# Antibody variants against the chromophore lyase CpcT/CpeT

Target, CpcT/CpeT from Paulinella chromatophora: MSASLSQLVHQLSARFNNQQQAFDNPPLYAHIVVNCRPLVHLLPGSLLIEQSYAMDPLKPYRIRVLRAQTRDEKLIIFSYSLSDEQKYWGSVYEPERMLKIEEKDLQAIEGCNYIVRKKNSNFIGEVEPGCRCLVDRKGVTTYIVSKFELTNKGEMRTLDRGHNPVTHEQLWGSLGGVFEFNRTTDFSKEIPYDWIEEWKK

Starting antibody Fv: VH: QVQLVQSGSELKKPGASVKVSCKASGYTFTQYDMNWVRQAPGQGLEWMGWINPKTGDTTYAQGFTGRFVFSLDTSVSTAYLQISSLKAEDTAVYYCARGFYGGYSEFDSWGQGTLVTVSS VL: DIQLTQSPSFLSASVGDRVTITCRASQGIDYSLAWYQQKPGKAPKLLIYYASRNQSGVPSRFSGSGSGTEFTLTISSLQPEDFATYYCQQYSNWPTFGGGTKVEIK

Co-folded model of the target and the binder:
């Protein structure tokens, strides 16, 4: 399990880009950049994630702190919001600004954790059940059902769907399809060695 | 609308071959894996394996590693199941079903099924 | 190989009844369980995935619960169109299906 946790954090620690998909399918897929980078001064497995449109890389539409852990022999990615999100926009490009994020700035997001399974050298993750990971889209509050796959070759694909919190009907996601990202920058060398040693214990 | 439309029923003699088609529409064919599921008359459902349309990679369940071959034609968004050296025990309805993670997934869309009958 | 045991294999119920079907896994599968409805001569239809999530278009009278090794499909008020066979499927590993539960209306 500790080897799988280390591998998961290494594979998450990257910049991902769906440029090929977006340029080949402009009316169907926005051009998205996902940066996921180790927060080396925080608890082991902590990553800053910023998701942005490629034309606005310093104005992410989502910024979170993730924390990958083993819990009861399962891989779980815990999700945290930042108490003042806009203050930290673009920090993923500036390591000195990332260092200013402190544990007291993190707030656990109820219902948005991912349960991760390792299958055939790939990681597949899905947001926990409970229907409580809320997001507003086009003026309608939905809970998100989110799936991802990370390959050992640096590919990431995601499928997100929004559901009505009362009826559970799927309200969006059918046209957006699967987003397909490639690894464009590797941040895994930034992972502290003491995290790897802590996971061995 | 996601649709999987399969070819029509087949009546075959033992020792023959059959090729079942499954034409997909309403989604990007290469973004989901295609599974095959067998249901013998009056019996439950049995997973046979899957094919990845992006890579062509196949996974066959145990018991399906010989006479059963999955293939694709991505230009027409179609998956195929070929069964060679047909036996009477191959009489079943064969379904295609899509999954996001191959067989490690729920199957959210199914073809209507293809009855293959093998009798002398 | 993860075995799924459904119970009951058969039940007879009246319109309006609350129906409960169970599925037990031979080992832990977390939430990786789906439920399907199959009517005679038709393909299976996904009702519930990830143990408790309704597939789009599935009526709210269908609900799923459970985790680990014990799972339940509930139909809160049986309707005439719910006469069918129900299957559970695990996808924690290579998928397997339960033996099915045939629901007949009295």
């Amino acid at each position: 399990m500790s080897a799988s946790l280390s591998q998961l954090v290494h594979q998450l620690s990257a910049r991902f880009n769906n440029q090929q998909q977006a340029f080949d399918n402009p009316p169907l897929y926005a051009h998205i950049v996902v940066n996921c980078r180790p927060l080396v001064h925080l608890l082991p497995g902590s990553l800053l994630i910023e998701q942005s449109y490629a034309m606005d890389p310093l104005k992410p539409y989502r910024i979170r702190v993730l924390r990958a852990q083993t819990r009861d022999e399962k891989l779980i990615i815990f999700s945290y919001s930042l108490s003042d999100e806009q203050k930290y926009w673009g920090s993923v490009y500036e390591p000195e600004r990332m260092l200013k994020i402190e544990e007291k700035d993190l707030q656990a997001i109820e219902g948005c954790n991912y349960i991760v399974r390792k299958k055939n050298s790939n990681f597949i993750g899905e947001v926990e059940p409970g229907c409580r990971c809320l997001v507003d889209r086009k003026g309608v509050t939905t809970y998100i059902v989110s799936k991802f796959e990370l390959t050992n070759k640096g590919e990431m694909r995601t499928l997100d769907r929004g559901h009505n919190p009362v009826t559970h009907e799927q309200l969006w996601g059918s046209l957006g399809g699967v987003f397909e990202f490639n690894r464009t920058t590797d941040f895994s060398k930034e992972i502290p060695y003491d995290w790897i040693e802590e996971w061995k214990k | 609308q996601v649709q999987l439309v399969q070819s029509g029923s087949e009546l075959k003699k033992p020792g023959a071959s059959v090729k079942v088609s499954c034409k997909a529409s309403g989604y990007t064919f290469t973004q989901y894996d295609m599974n095959w599921v067998r249901q013998a008359p009056g019996q439950g459902l049995e997973w046979m394996g899957w094919i990845n349309p992006k890579t062509g990679d196949t996974t066959y369940a145990q018991g399906f590693t010989g006479r059963f071959v999955f293939s694709l034609d991505t230009s027409v968004s179609t998956a195929y199941l070929q069964i060679s050296s047909l036996k009477a025990e191959d009489t079943a309805v064969y379904y295609c079903a899509r999954g996001f993670y191959g067989g490690y997934s729920e199957f959210d869309s199914w073809g209507q099924g293809t009855l293959v009958t093998v009798s002398s | 190989d993860i075995q799924l045991t459904q119970s009951p294999s058969f039940l007879s119920a009246s319109v309006g009844d609350r129906v409960t079907i169970t599925c037990r896994a031979s080992q832990g599968i977390d939430y990786s369980l789906a439920w399907y409805q199959q009517k005679p001569g038709k393909a299976p239809k996904l009702l519930i995935y990830y143990a408790s999530r309704n597939q789009s278009g599935v009526p709210s009278r269908f609900s799923g619960s459970g985790s680990g090794t014990e799972f339940t499909l509930t139909i809160s008020s049986l309707q005439p169109e719910d006469f069918a066979t129900y299957y559970c499927q695990q996808y924690s590993n290579w998928p397997t299906f339960g033996g099915g539960t045939k629901v007949e209306i009295k």

The site lay mainly on target strands, from Ile115 through Lys147 to Glu180, and on adjoining loops. It mixed charged side chains with nonpolar ones such as Ile124, Leu159 and Val178.

Binder residues are marked HC (heavy chain) or LC (light chain), unmarked residues belong to the target, and numbering is sequential along each chain. All structures and binding outcomes here were computed, not measured. Each variant was compared with the parent sequence, meaning the best design up to that point.

## Glutamate in place of LC Asn93

LC Asn93, in CDR-L3, only grazed Lys119. With glutamate there, predicted binding was greatly reduced, and the mutation was dropped. No reliable pose emerged. An acid near a lysine might have seemed favorable, so the contacts did not explain the loss.

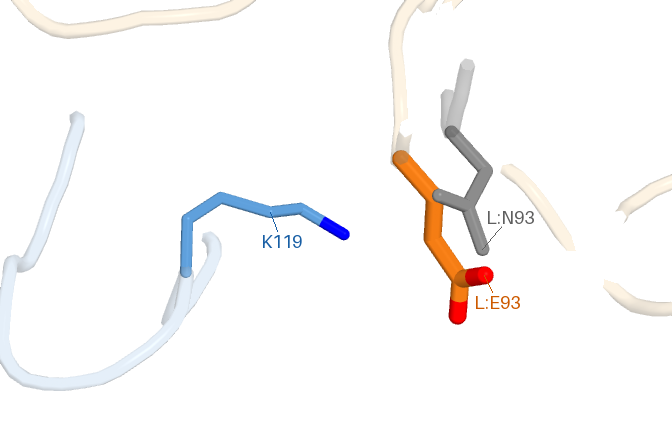
Glutamate (orange) in place of LC Asn93 (gray), with target Lys119 (blue). Here and below, any dashes link polar atoms that lie close in one sampled model; the description keeps to bonds found in a majority of the models.

## Isoleucine in place of LC Tyr50

In CDR-L2, LC Tyr50 rested against Glu126, Glu128 and Pro129. Isoleucine left predicted binding essentially unchanged, and tyrosine was retained. The smaller side chain still met Glu126 and Pro129, suggesting that this packing needed no ring. HC Glu106 also came near the like-charged Glu126.

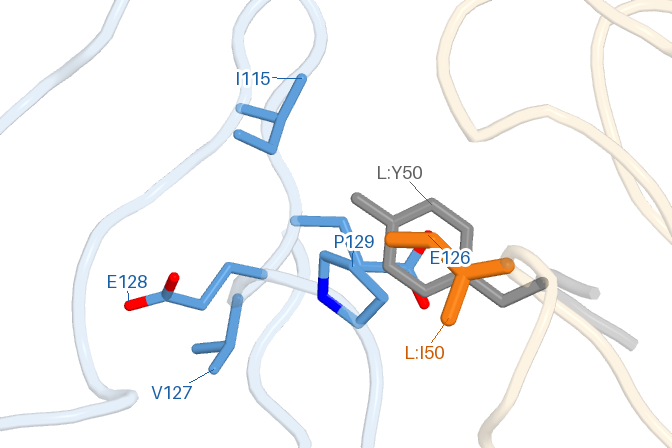
Isoleucine in place of LC Tyr50, with target Ile115 and Glu126 through Pro129.

## Aspartate in place of LC Ser92

The backbone of LC Ser92, in CDR-L3, hydrogen-bonded to Lys119. The aspartate variant was far inferior by the score and was discarded. It could not be placed confidently on the target. As at LC position 93, negative charge seemed poorly tolerated.

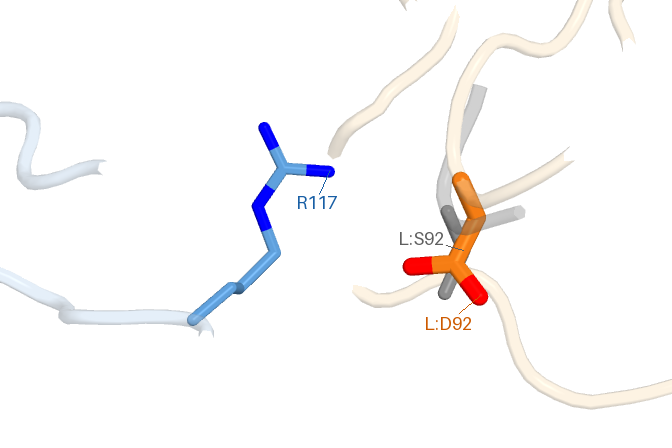
Aspartate in place of LC Ser92, with target Arg117.

## Asparagine in place of LC Ser92

The same serine, with its backbone bond to Lys119, next became asparagine. Predicted binding improved, and this variant became the parent sequence. The bond persisted, and LC Asn54 gained packing against His168. Because asparagine and aspartate are similar in size, charge probably separated their outcomes.

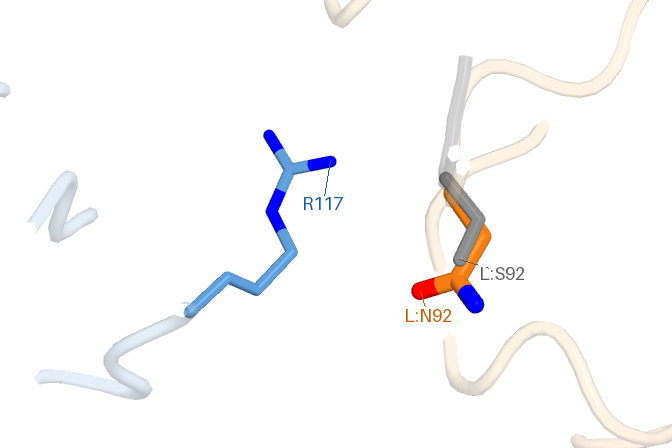
Asparagine in place of LC Ser92, with target Arg117.

## Glutamate in place of HC Gln31

HC Gln31, in CDR-H1, lay against Val178 and hydrogen-bonded to that residue's backbone and to Glu180, while its own backbone bonded to Arg157. The predicted effect of glutamate was strongly negative, so glutamine stayed. No dependable complex was modelled. Glutamate lacks the amide's hydrogen-bond donor and probably repelled Glu180.

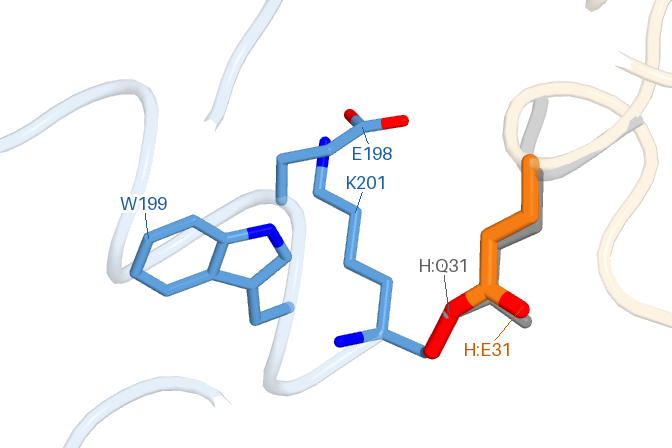
Glutamate in place of HC Gln31, with the old binder laid onto the new pose and target Glu198, Trp199 and Lys201 drawn.

## Tryptophan in place of LC Tyr91

LC Tyr91, in CDR-L3, bonded to Arg117 through its backbone. Tryptophan sharply reduced predicted binding and was rejected. The pose became uncertain, perhaps because the larger ring displaced the backbone that held Arg117.

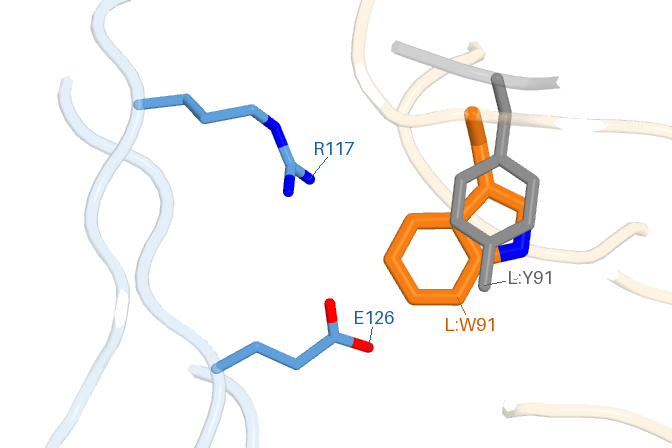
Tryptophan in place of LC Tyr91, with target Arg117 and Glu126.

## Histidine in place of HC Lys54, tyrosine in place of LC Asn93

HC Lys54, in CDR-H2, formed a salt bridge with Glu180, while LC Asn93 brushed Lys119. With both mutations, predicted binding was about the same, and neither was kept. The histidine made no lasting contact, the tyrosine only skimmed Lys119, and LC Ser32 gained a hydrogen bond to Arg117. Either the salt bridge mattered little or other changes offset its loss.

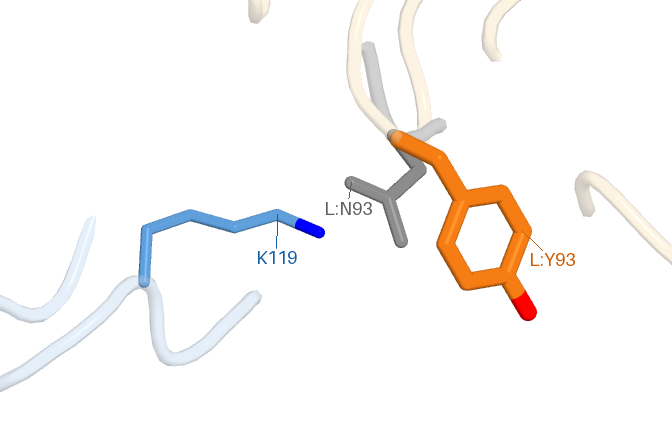
Tyrosine in place of LC Asn93, with target Lys119.

## Tryptophan in place of HC Tyr104

In CDR-H3, HC Tyr104 leaned on Lys119 and made a backbone hydrogen bond to Arg117. By the score, tryptophan was far inferior, and the parent sequence stood. No credible pose was found. As at LC position 91, added bulk may have disturbed a loop beside Arg117.

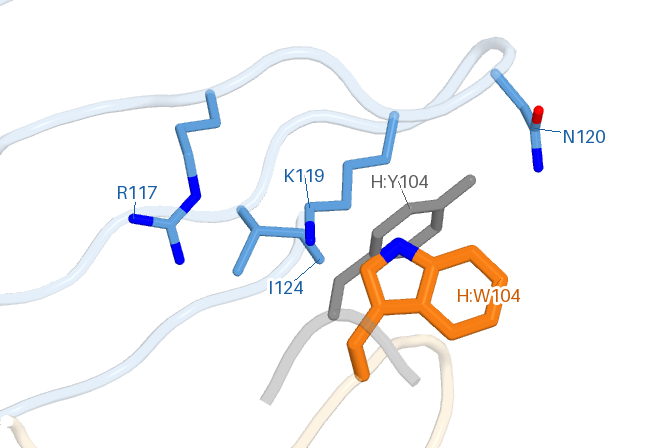
Tryptophan in place of HC Tyr104, with target Arg117, Lys119, Asn120 and Ile124.

## Arginine in place of HC Lys54, tyrosine in place of HC Ser105

HC Lys54 paired with Glu180, whereas HC Ser105, in CDR-H3, had no consistent target contact. The joint predicted effect was positive, and both mutations were carried forward.

The arginine formed a salt bridge with Glu149 and lay against Arg157 despite their like charges. The tyrosine packed against Ile124 and Lys147 and hydrogen-bonded to the Gly125 backbone. HC Tyr101 traded its bonds to the Gly125 and Phe148 backbones for bonds to Asn122 and the Lys119 backbone, while HC Phe100 reached Phe148. Fuller coverage of the strands plausibly helped, but neither mutation could be credited alone.

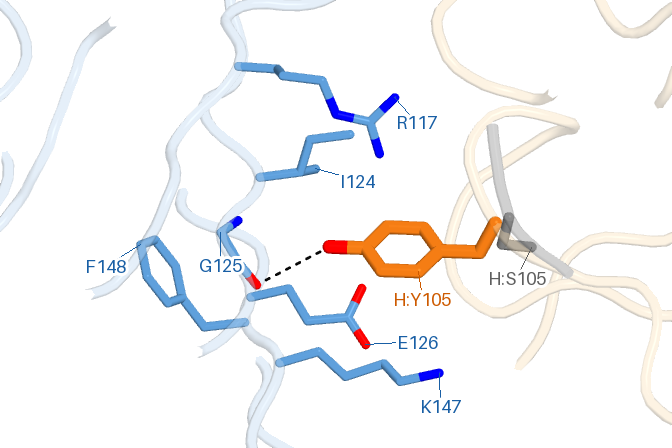
Tyrosine in place of HC Ser105, with target residues including Ile124, Gly125 and Lys147.

## Tryptophan in place of LC Arg53

LC Arg53, in CDR-L2, formed a salt bridge with Glu126, bonded to the Val127 and Glu128 backbones, and touched Val145. Predicted binding was reduced with tryptophan, which was not kept. The ring packed against Glu126, Val127, Pro129, Cys131 and Val145 but replaced none of the polar bonds. Its bulk may have shifted the antibody, since HC Gln31 lost its bond to Glu180, HC Tyr101 its bond to Lys119, and HC Tyr104 its packing against Ile124.

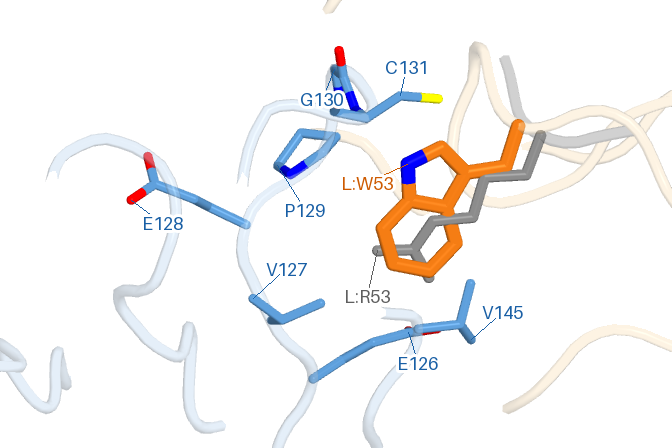
Tryptophan in place of LC Arg53, with target Glu126 through Cys131 and Val145.

## Threonine in place of LC Arg53

The same arginine, bonded to Glu126 and the neighboring backbone, was changed to threonine. This variant was superior by the score and became the parent sequence. Threonine nestled against Cys131 and Tyr143, and LC Tyr50 bonded to the Val127 backbone, although LC Tyr31 lost contact with Ile115. The salt bridge was evidently dispensable. Tryptophan had allowed the same LC Tyr50 bond, so threonine's compact fit was the likelier advantage.

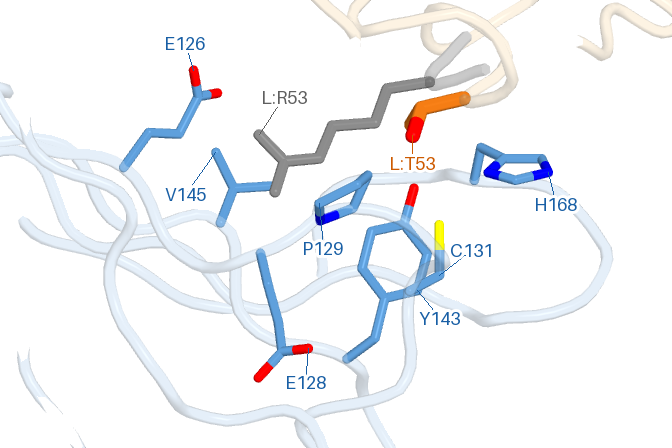
Threonine in place of LC Arg53, with target residues including Glu126, Cys131 and Tyr143.

## Glutamate in place of HC Tyr101

HC Tyr101, in CDR-H3, bonded to Asn122 and the Lys119 backbone and packed against Ile124 and Glu149. Glutamate had a large negative predicted effect and was discarded. It formed a salt bridge with Arg157 in a rearranged interface, where CDR-H1 gained some contacts but HC Gln31 lost its bonds to Tyr29 and Arg157, and HC Arg54 parted from Glu149. The new charge pair apparently could not replace the ring's packing and bonds.

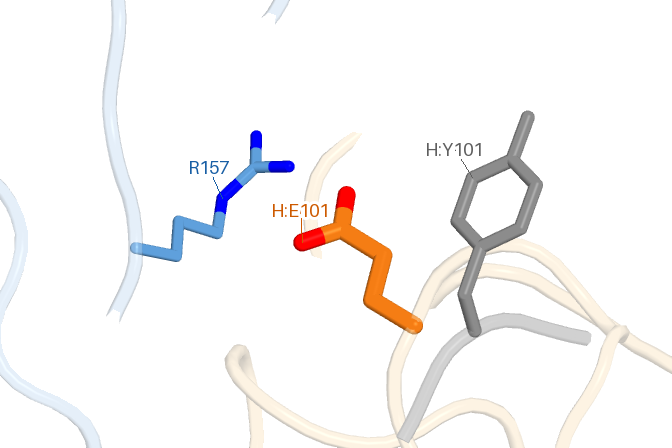
Glutamate in place of HC Tyr101, with the old binder laid onto the new pose and target Arg157 drawn.

## Tyrosine in place of LC Ser32

LC Ser32, in CDR-L1, scarcely reached Arg117. Predicted binding improved slightly with tyrosine, which joined the parent sequence. The new side chain both packed against Arg117 and hydrogen-bonded to it, probably spanning a gap that serine had left.

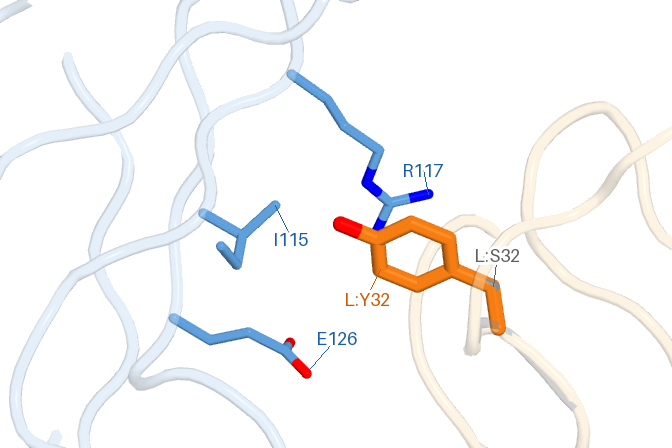
Tyrosine in place of LC Ser32, with target Ile115, Arg117 and Glu126.

## Tryptophan in place of HC Arg98

HC Arg98, at the base of CDR-H3, sat near the like-charged Arg161. The tryptophan variant was far inferior by the score, and arginine remained. No trustworthy pose resulted, which the target contacts did not explain. Arginine here often supports CDR-H3 in antibodies, so the mutation may have altered the loop's shape.

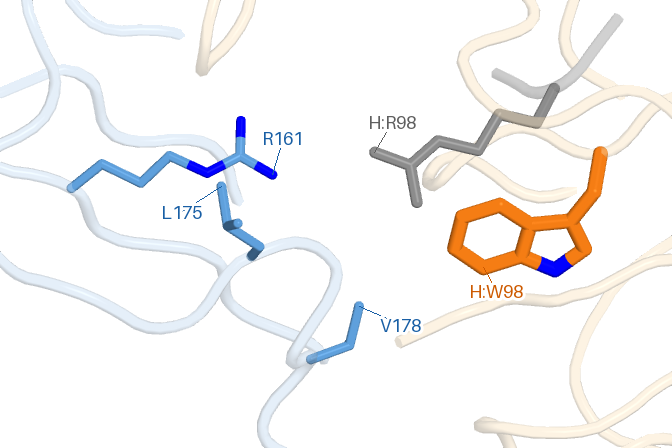
Tryptophan in place of HC Arg98, with target Arg161, Leu175 and Val178.

## The resulting design

The best design carried HC Arg54 and HC Tyr105, together with LC Tyr32, LC Thr53 and LC Asn92. Its predicted binding was greatly improved over the start, and its interface was modelled with confidence.

Final sequence: VH: QVQLVQSGSELKKPGASVKVSCKASGYTFTQYDMNWVRQAPGQGLEWMGWINPRTGDTTYAQGFTGRFVFSLDTSVSTAYLQISSLKAEDTAVYYCARGFYGGYYEFDSWGQGTLVTVSS VL: DIQLTQSPSFLSASVGDRVTITCRASQGIDYYLAWYQQKPGKAPKLLIYYASTNQSGVPSRFSGSGSGTEFTLTISSLQPEDFATYYCQQYNNWPTFGGGTKVEIK

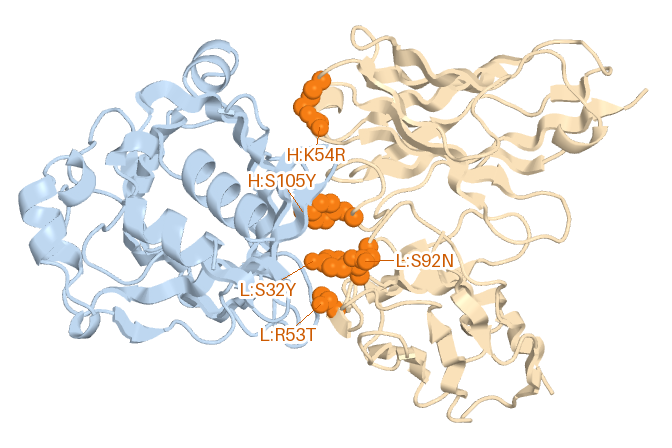
The final complex, with the target pale blue, the binder pale orange and side chains that differ from the start as orange spheres.

## What the predictions favored

The predictions favored an aromatic CDR-H3 across the target strands, with HC Phe100 against Leu159 and Val178, and tyrosines at HC positions 101, 104 and 105 around Ile124. Polar contacts surrounded this packing: HC Gln31 offered an amide to Glu180, while HC Arg54, HC Glu106 and LC Asp30 paired with Glu149, Lys147 and Lys74, respectively.

On the light chain, they favored compact threonine at position 53, neutral asparagine at 92 and, slightly, tyrosine at 32. Backbone bonds from CDR-L3 and CDR-H3 held Arg117, and CDR-L3 also held Lys119.

They disfavored acids at HC positions 31 and 101 and LC positions 92 and 93, even with basic target residues nearby. Tryptophan reduced predicted binding wherever it was tried, at HC positions 98 and 104 and LC positions 53 and 91.